User: The target is the sporulation protein YabP from Eubacteriales: MPQDKLNQMISHHLILQNREKLSVSGVEDVENFDDREIVIVTSHGKLTVTGSGLHMGRLSLDEGELAIEGIVDTLEYSADHDRRGFLSRLFG
The starting design is an antibody Fv: VH: QVHLVQSGSELKKPGASVKVSCKASGYAFKFMNIKWVRQAPGQGLEWMGWIFPRNGRPAYAQGFTGRFVFSLDTSVDTAFLEISSLKTEDTGIYYCATLEFSPTSPGEVEFDPSRVWGRGTLVTVSS VL: QSVLTQPPSASGTPGQSVNISCSGSSSNIGRNVVYWYQQLPGTAPKLLIYRNDERSSGVPDRFSGSKSDTSASLAISGLRSEDEADYYCATYDHDTRRDLFGGGTKLTVL

Modelled complex:
Amino acid sequence: MPQDKLNQMISHHLILQNREKLSVSGVEDVENFDDREIVIVTSHGKLTVTGSGLHMGRLSLDEGELAIEGIVDTLEYSADHDRRGFLSRLFG
Amino acid sequence: QVHLVQSGSELKKPGASVKVSCKASGYAFKFMNIKWVRQAPGQGLEWMGWIFPRNGRPAYAQGFTGRFVFSLDTSVDTAFLEISSLKTEDTGIYYCATLEFSPTSPGEVEFDPSRVWGRGTLVTVSS
Amino acid sequence: QSVLTQPPSASGTPGQSVNISCSGSSSNIGRNVVYWYQQLPGTAPKLLIYRNDERSSGVPDRFSGSKSDTSASLAISGLRSEDEADYYCATYDHDTRRDLFGGGTKLTVL
Repeated sequence: MPQDKLNQMISHHLILQNREKLSVSGVEDVENFDDREIVIVTSHGKLTVTGSGLHMGRLSLDEGELAIEGIVDTLEYSADHDRRGFLSRLFG
Repeated sequence: QVHLVQSGSELKKPGASVKVSCKASGYAFKFMNIKWVRQAPGQGLEWMGWIFPRNGRPAYAQGFTGRFVFSLDTSVDTAFLEISSLKTEDTGIYYCATLEFSPTSPGEVEFDPSRVWGRGTLVTVSS
Repeated sequence: QSVLTQPPSASGTPGQSVNISCSGSSSNIGRNVVYWYQQLPGTAPKLLIYRNDERSSGVPDRFSGSKSDTSASLAISGLRSEDEADYYCATYDHDTRRDLFGGGTKLTVL
């Protein structure tokens, strides 16, 4: 019995090698990217990657995979990105 | 493969507005991060900010948060820079730029840190 | 304004080598990768070097970049007349939270 549809939460992993290569799974979308910041919508929250010389090497939305190269400084998950979007609209 | 075509030069008076266009061709517009760069005559290059077509959200470098507006028309894969209340010191060449893309299969793209640049749009503001 | 200092000019003869320096600080070059751009007369800038020393696609290996402490250098060996251009270093500055270009170096090939 496939339980995927009823109990599914797409697996999400980060593999960071030497702070220079980051593999991300469970990728649903990329909201923003630049050589200093990449914002990724994952199955387990919005992930903000900051650093220097960052670029997306490979992006596959069908497989939910993203490869990032560059010097990684921070990895931060948002507690509730919908609330931040709402607040941003009220104050921006 | 990715190609950016910018609108022609503009001659304006102080106080007017200008809207520079940057039309993308090649790969899907939604994967581009369109950056804008200013170069005053005889001066160096200056990042102004960017806009990401997938969500339409602009980001402005410090110093460019007032009279400068980035926008998009996704129906024609075009990014715009609008400068209002033009001053003579706005005279310069305005470039758009984006990353190169290497398609590997349907739904899959590899990004190259090399940038594709438009030819630039000369904006001259003089009284 | 710019915190990235480049010599305003450099020169060399065909076949020789030249180095173009880029001096910054701990808040920019000391913490972040350096990019180098070439701007041929009347054209848009072209990325030569990214992440300090990696050549962009199609850039010949006679162009090389390096970084040490708060300074960066672009080396061009085997100079050719078509190398005559303006060269810019670029990086991010954490103190001012700005992307920076250096002031540019005009290279003349004599």
How does it sit on the target?

Model: The structures and binding effects here are all predictions and may be mistaken. Numbering runs sequentially along each chain.

Heavy-chain CDR-H3 lies along a target strand, with V109 and F111 making backbone hydrogen bonds to target L59 and G57. Heavy-chain F52, L99 and F111 gather around target F33, while heavy-chain R54 and K35 form salt bridges with target D29 and D34/D35, respectively. Light-chain loops touch target D35, R36, S52, G53 and E69.

User: What does heavy-chain G107→N do?

Model: It outperforms the starting design in silico and becomes the baseline. The glycine in CDR-H3 only grazes the target. Asparagine pairs backbone to backbone with target L61, and also hydrogen-bonds to and rests against target D62. This probably extends the strand pairing, with a neutral amide that suits an acidic loop.

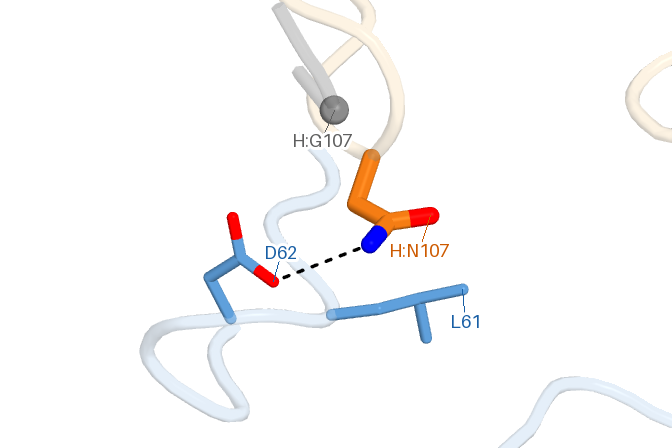
Heavy-chain G107→N beside target L61 and D62, with the old side chain gray, the new one orange and target residues blue. Throughout, dashed lines are the polar contacts of just the one model drawn; only those that persist from model to model count as bonds in the text.

User: How about heavy-chain N33→Q + L99→K + N107→G, with light-chain V33→S?

Model: This design underperforms the baseline in silico by a wide margin. No reliable binding arrangement emerges, so only the old contacts offer clues. Reverting heavy-chain N107 removes the amide beside target D62, and lysine puts a charge where heavy-chain L99 meets the ring of target F33. Either could hurt, but the four edits cannot be separated.

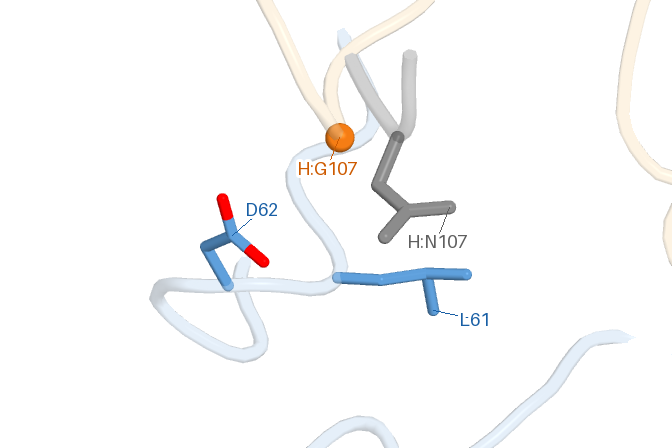
Heavy-chain N107→G near target L61 and D62.

User: And heavy-chain F31→M + light-chain Y92→S?

Model: The pair underperforms in silico, so the baseline stays. In CDR-H1, phenylalanine sits against target L59, whereas methionine only brushes it. The light-chain serine still touches target R36, as the tyrosine does. Looser hydrophobic packing is a plausible cause, though losing the tyrosine ring may also matter.

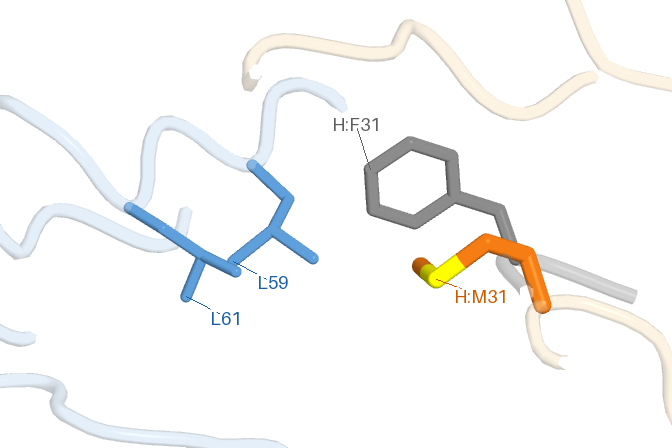
Heavy-chain F31→M with target L59 and L61.

User: What happens with heavy-chain F31→W + N33→Q?

Model: In silico it outperforms the baseline, and both edits carry forward. Tryptophan reaches target L61 as well as L59. Glutamine keeps the asparagine's contact with target F33 and its hydrogen bond to that backbone. A broader ring covering both leucines is the likelier explanation, but neither edit is tested alone.

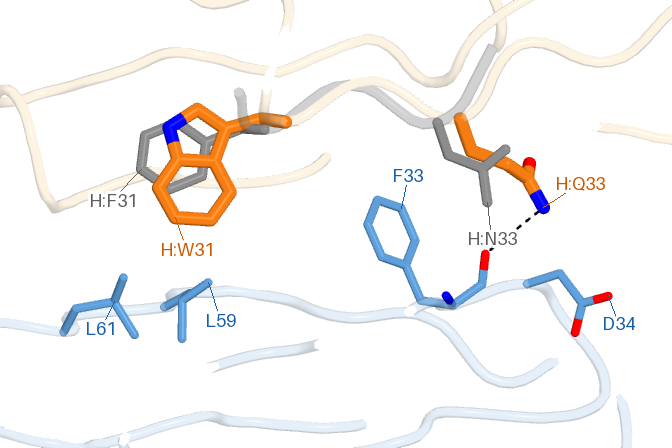
Heavy-chain F31→W + N33→Q with target F33, D34, L59 and L61.

User: What about heavy-chain W50→I + F111→R?

Model: It underperforms heavily in silico and is dropped. Heavy-chain F111 nestles against target F33 and M56 and bonds through its backbone to target H55 and G57. Arginine retains only a glancing touch on H55, suggesting that a charged side chain fits this nonpolar patch poorly. Heavy-chain N107 also loses its hydrogen bond to target D62. The CDR-H2 isoleucine gives up just the tryptophan's faint contacts with target N32 and D34.

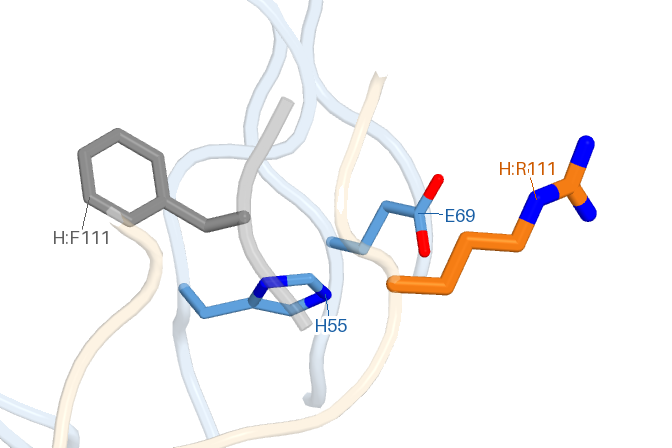
Heavy-chain F111→R with target H55 and E69, the old binder laid onto the new pose.

User: How does heavy-chain F52→L + light-chain Y35→I fare?

Model: The baseline stands, as this design underperforms it in silico. Leucine keeps the phenylalanine's contacts with target N32 and F33. The clearer change is in CDR-L1, where isoleucine cannot make the tyrosine's hydrogen bond to target D35 and hardly reaches it. That may explain the decline, although the smaller heavy-chain residue could contribute.

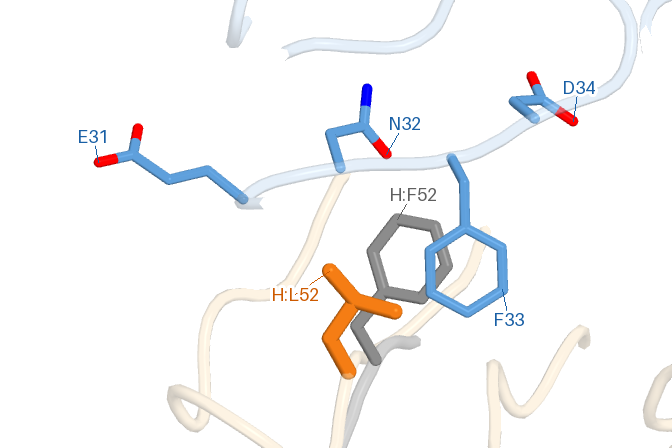
Heavy-chain F52→L beside target E31, N32, F33 and D34.

User: And heavy-chain R54→H + D112→E?

Model: This one outperforms in silico and takes over as the baseline. In CDR-H2, the arginine's salt bridge with target D29 gives way to a histidine that hydrogen-bonds to D29 and lies against it. A compact ring may fit there better than a long, flexible chain. Heavy-chain residue 112 skims target H55 either way, and heavy-chain E108 is no longer close to the like charge of target E63. The credit cannot be assigned to one edit.

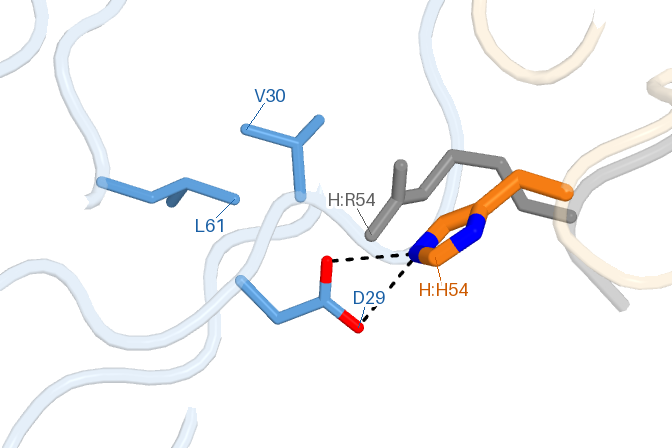
Heavy-chain R54→H with target D29, V30 and L61.

User: What comes of heavy-chain E108→R + F111→V, with light-chain R51→Q + D99→S?

Model: It underperforms drastically in silico and is set aside. The prediction settles on no dependable placement. In the baseline, heavy-chain E108 forms a salt bridge with target R58, light-chain R51 with target E69, and light-chain D99 with target R36. The edits remove or reverse those charges while shrinking heavy-chain F111 beside target M56 and L59, so the damage may well be cumulative.

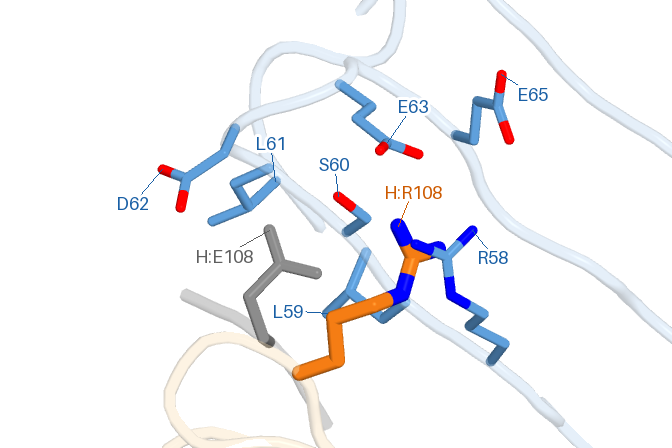
Heavy-chain E108→R near target R58, S60, D62 and E63, the variant laid onto the earlier design's pose.

User: What about heavy-chain N55→A + V109→S, with light-chain Y35→F + Y92→W?

Model: The result underperforms by a large margin in silico, leaving the baseline in place. Its docking is too uncertain to read new contacts from. Alanine lacks the amide that bonds to the backbone of target E31, and phenylalanine lacks the hydroxyl for target D35. Serine may support strand pairing with target L59 less well than valine, and tryptophan adds bulk at target R36. Any of these could be responsible.

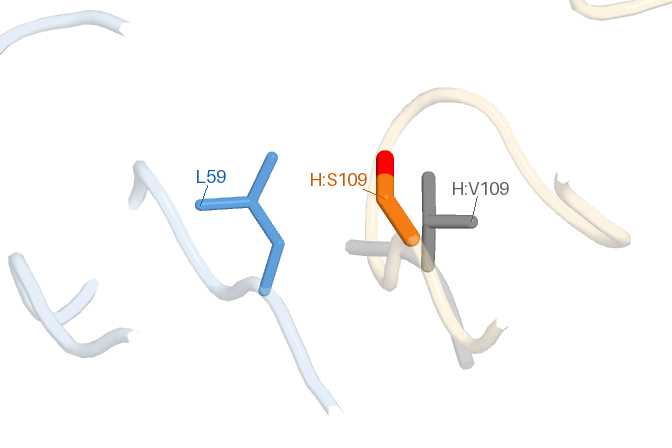
Heavy-chain V109→S beside target L59.

User: And heavy-chain W31→R alone?

Model: In silico this edit underperforms severely and is not kept. Tryptophan covers target V30, L59 and L61, while arginine only grazes target E31, N32 and F33. The antibody shifts, and heavy-chain H54 loses target D29. The hydrophobic patch appears to need a large nonpolar partner, consistent with the methionine and tryptophan designs.

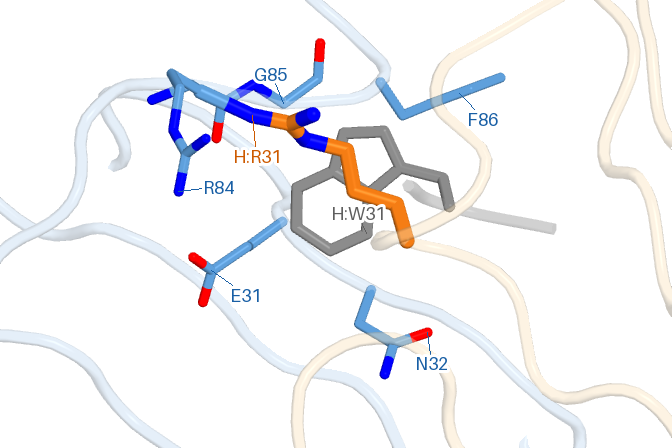
Heavy-chain W31→R with target E31, N32 and R84 to F86, the old binder laid onto the new pose.

User: How does heavy-chain P113→D + light-chain H94→N do?

Model: It underperforms the baseline in silico and is discarded. Proline rests against target H55, which aspartate scarcely touches. Heavy-chain F111 also loses target L59, though heavy-chain R57 gains a salt bridge with target E31. Light-chain residue 94 has no stable contact in either form, so the proline's packing or rigidity is the likelier loss.

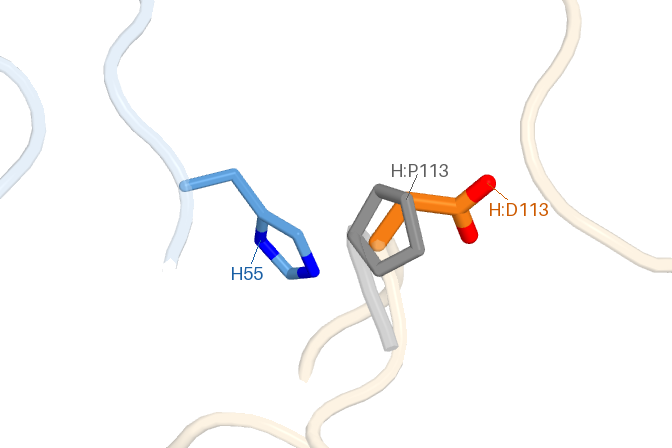
Heavy-chain P113→D beside target H55.

User: What does heavy-chain K30→R do?

Model: It ties with the baseline in silico and is not adopted. Lysine has no lasting target contact, and arginine merely brushes target L61. Heavy-chain F111 loses target L59 here too, so that contact alone seems not to be decisive.

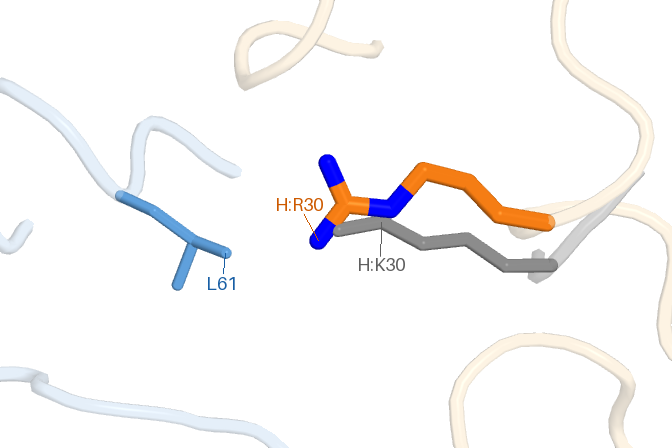
Heavy-chain K30→R near target L61.

User: And heavy-chain R57→K + light-chain H94→N?

Model: Performance in silico is about level, so the baseline is unchanged. Neither position holds a steady contact before or after, which probably explains why these mild swaps are tolerated.

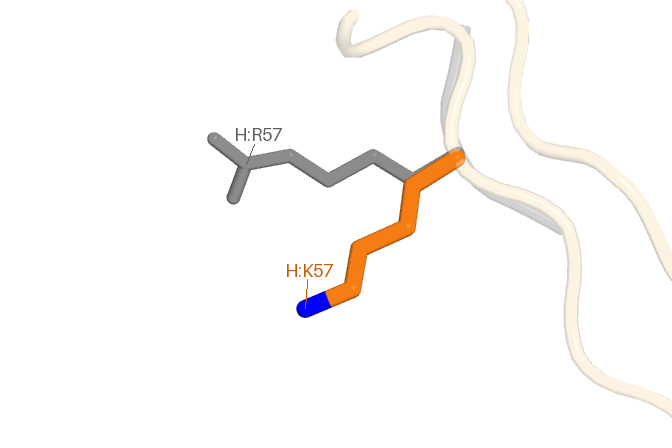
Heavy-chain R57→K, with no target residue close enough to be drawn.

User: What about heavy-chain F52→I + L99→I, with light-chain N32→I + Y35→F?

Model: This design underperforms sharply in silico and is rejected. Heavy-chain I52 keeps target F33 but loses E31 and N32, and heavy-chain I99 no longer meets F33. Light-chain F35 loses the hydrogen bond to target D35, while light-chain residue 32 still just skims target S52. The whole pose moves, perhaps because isoleucine's branching fits poorly around target F33 and the tyrosine hydroxyl is gone.

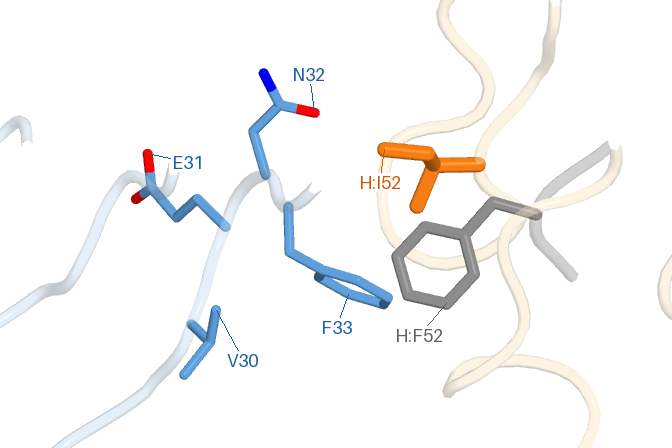
Heavy-chain F52→I with target V30, E31, N32 and F33.

User: How about heavy-chain K30→R + S102→T + E110→V, with light-chain H94→N?

Model: The combination outperforms in silico, and all four edits enter the baseline. Valine lies against target R58 as the glutamate does. Heavy-chain R30 grazes target L61, while heavy-chain residue 102 and light-chain residue 94 make no steady contact. Elsewhere, heavy-chain N107 gains packing against target D62, but heavy-chain W31 and F52 lose some contacts.

These changes do not clearly explain the gain. K30→R and H94→N appear in earlier ties, which points tentatively to the CDR-H3 edits, since valine and threonine both favor strand conformations.

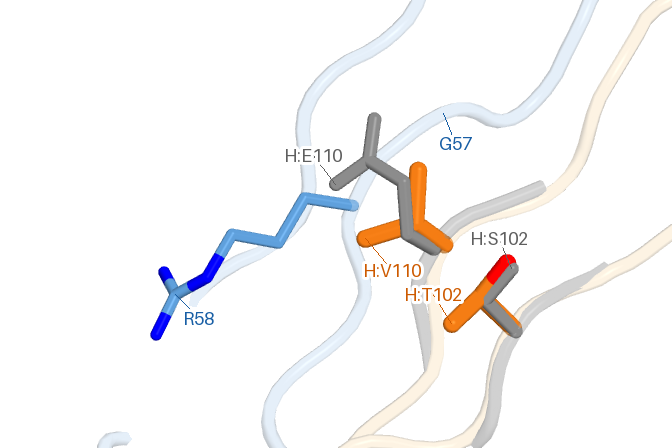
Heavy-chain E110→V + S102→T with target G57 and R58.

User: Which design is best overall, and what does this target want?

Model: The latest baseline far outperforms the starting design in silico, with a confidently predicted interface. It carries heavy-chain K30→R + F31→W + N33→Q + R54→H + S102→T + G107→N + E110→V + D112→E, and light-chain H94→N.

Its sequence is: VH: QVHLVQSGSELKKPGASVKVSCKASGYAFRWMQIKWVRQAPGQGLEWMGWIFPHNGRPAYAQGFTGRFVFSLDTSVDTAFLEISSLKTEDTGIYYCATLEFTPTSPNEVVFEPSRVWGRGTLVTVSS VL: QSVLTQPPSASGTPGQSVNISCSGSSSNIGRNVVYWYQQLPGTAPKLLIYRNDERSSGVPDRFSGSKSDTSASLAISGLRSEDEADYYCATYDNDTRRDLFGGGTKLTVL

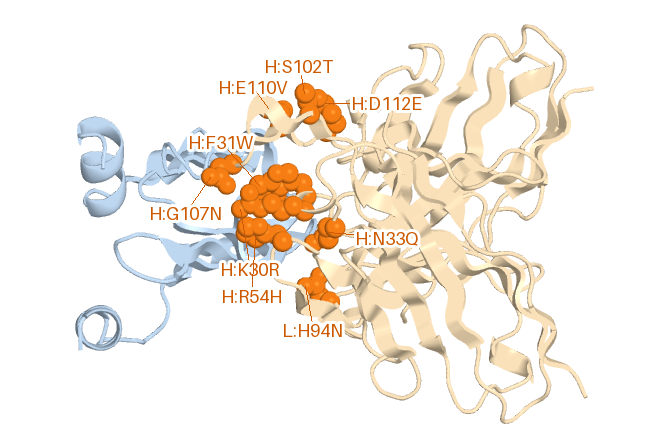
The final complex, with the target pale blue, the binder pale orange and side chains that differ from the start as orange spheres.

The predictions favor a CDR-H3 that pairs with the target from G57 to L61 through heavy-chain N107, V109 and F111, with the asparagine also engaging target D62. They favor a large aromatic at heavy-chain 31 over target L59, heavy-chain F52, L99 and F111 around target F33, and heavy-chain P113 against target H55.

Around that core, the favored designs match polar groups: heavy-chain H54 with target D29, heavy-chain E108 with target R58, light-chain Y35 with target D35, and light-chain R51 with target E69. Single edits support heavy-chain positions 31 and 107, while the other preferences rest on combinations.

For predicted binding, avoid charges at heavy-chain 31, 99, 111 and 113, smaller side chains around target F33, and loss of the light-chain Y35 hydroxyl or the salt bridge partners.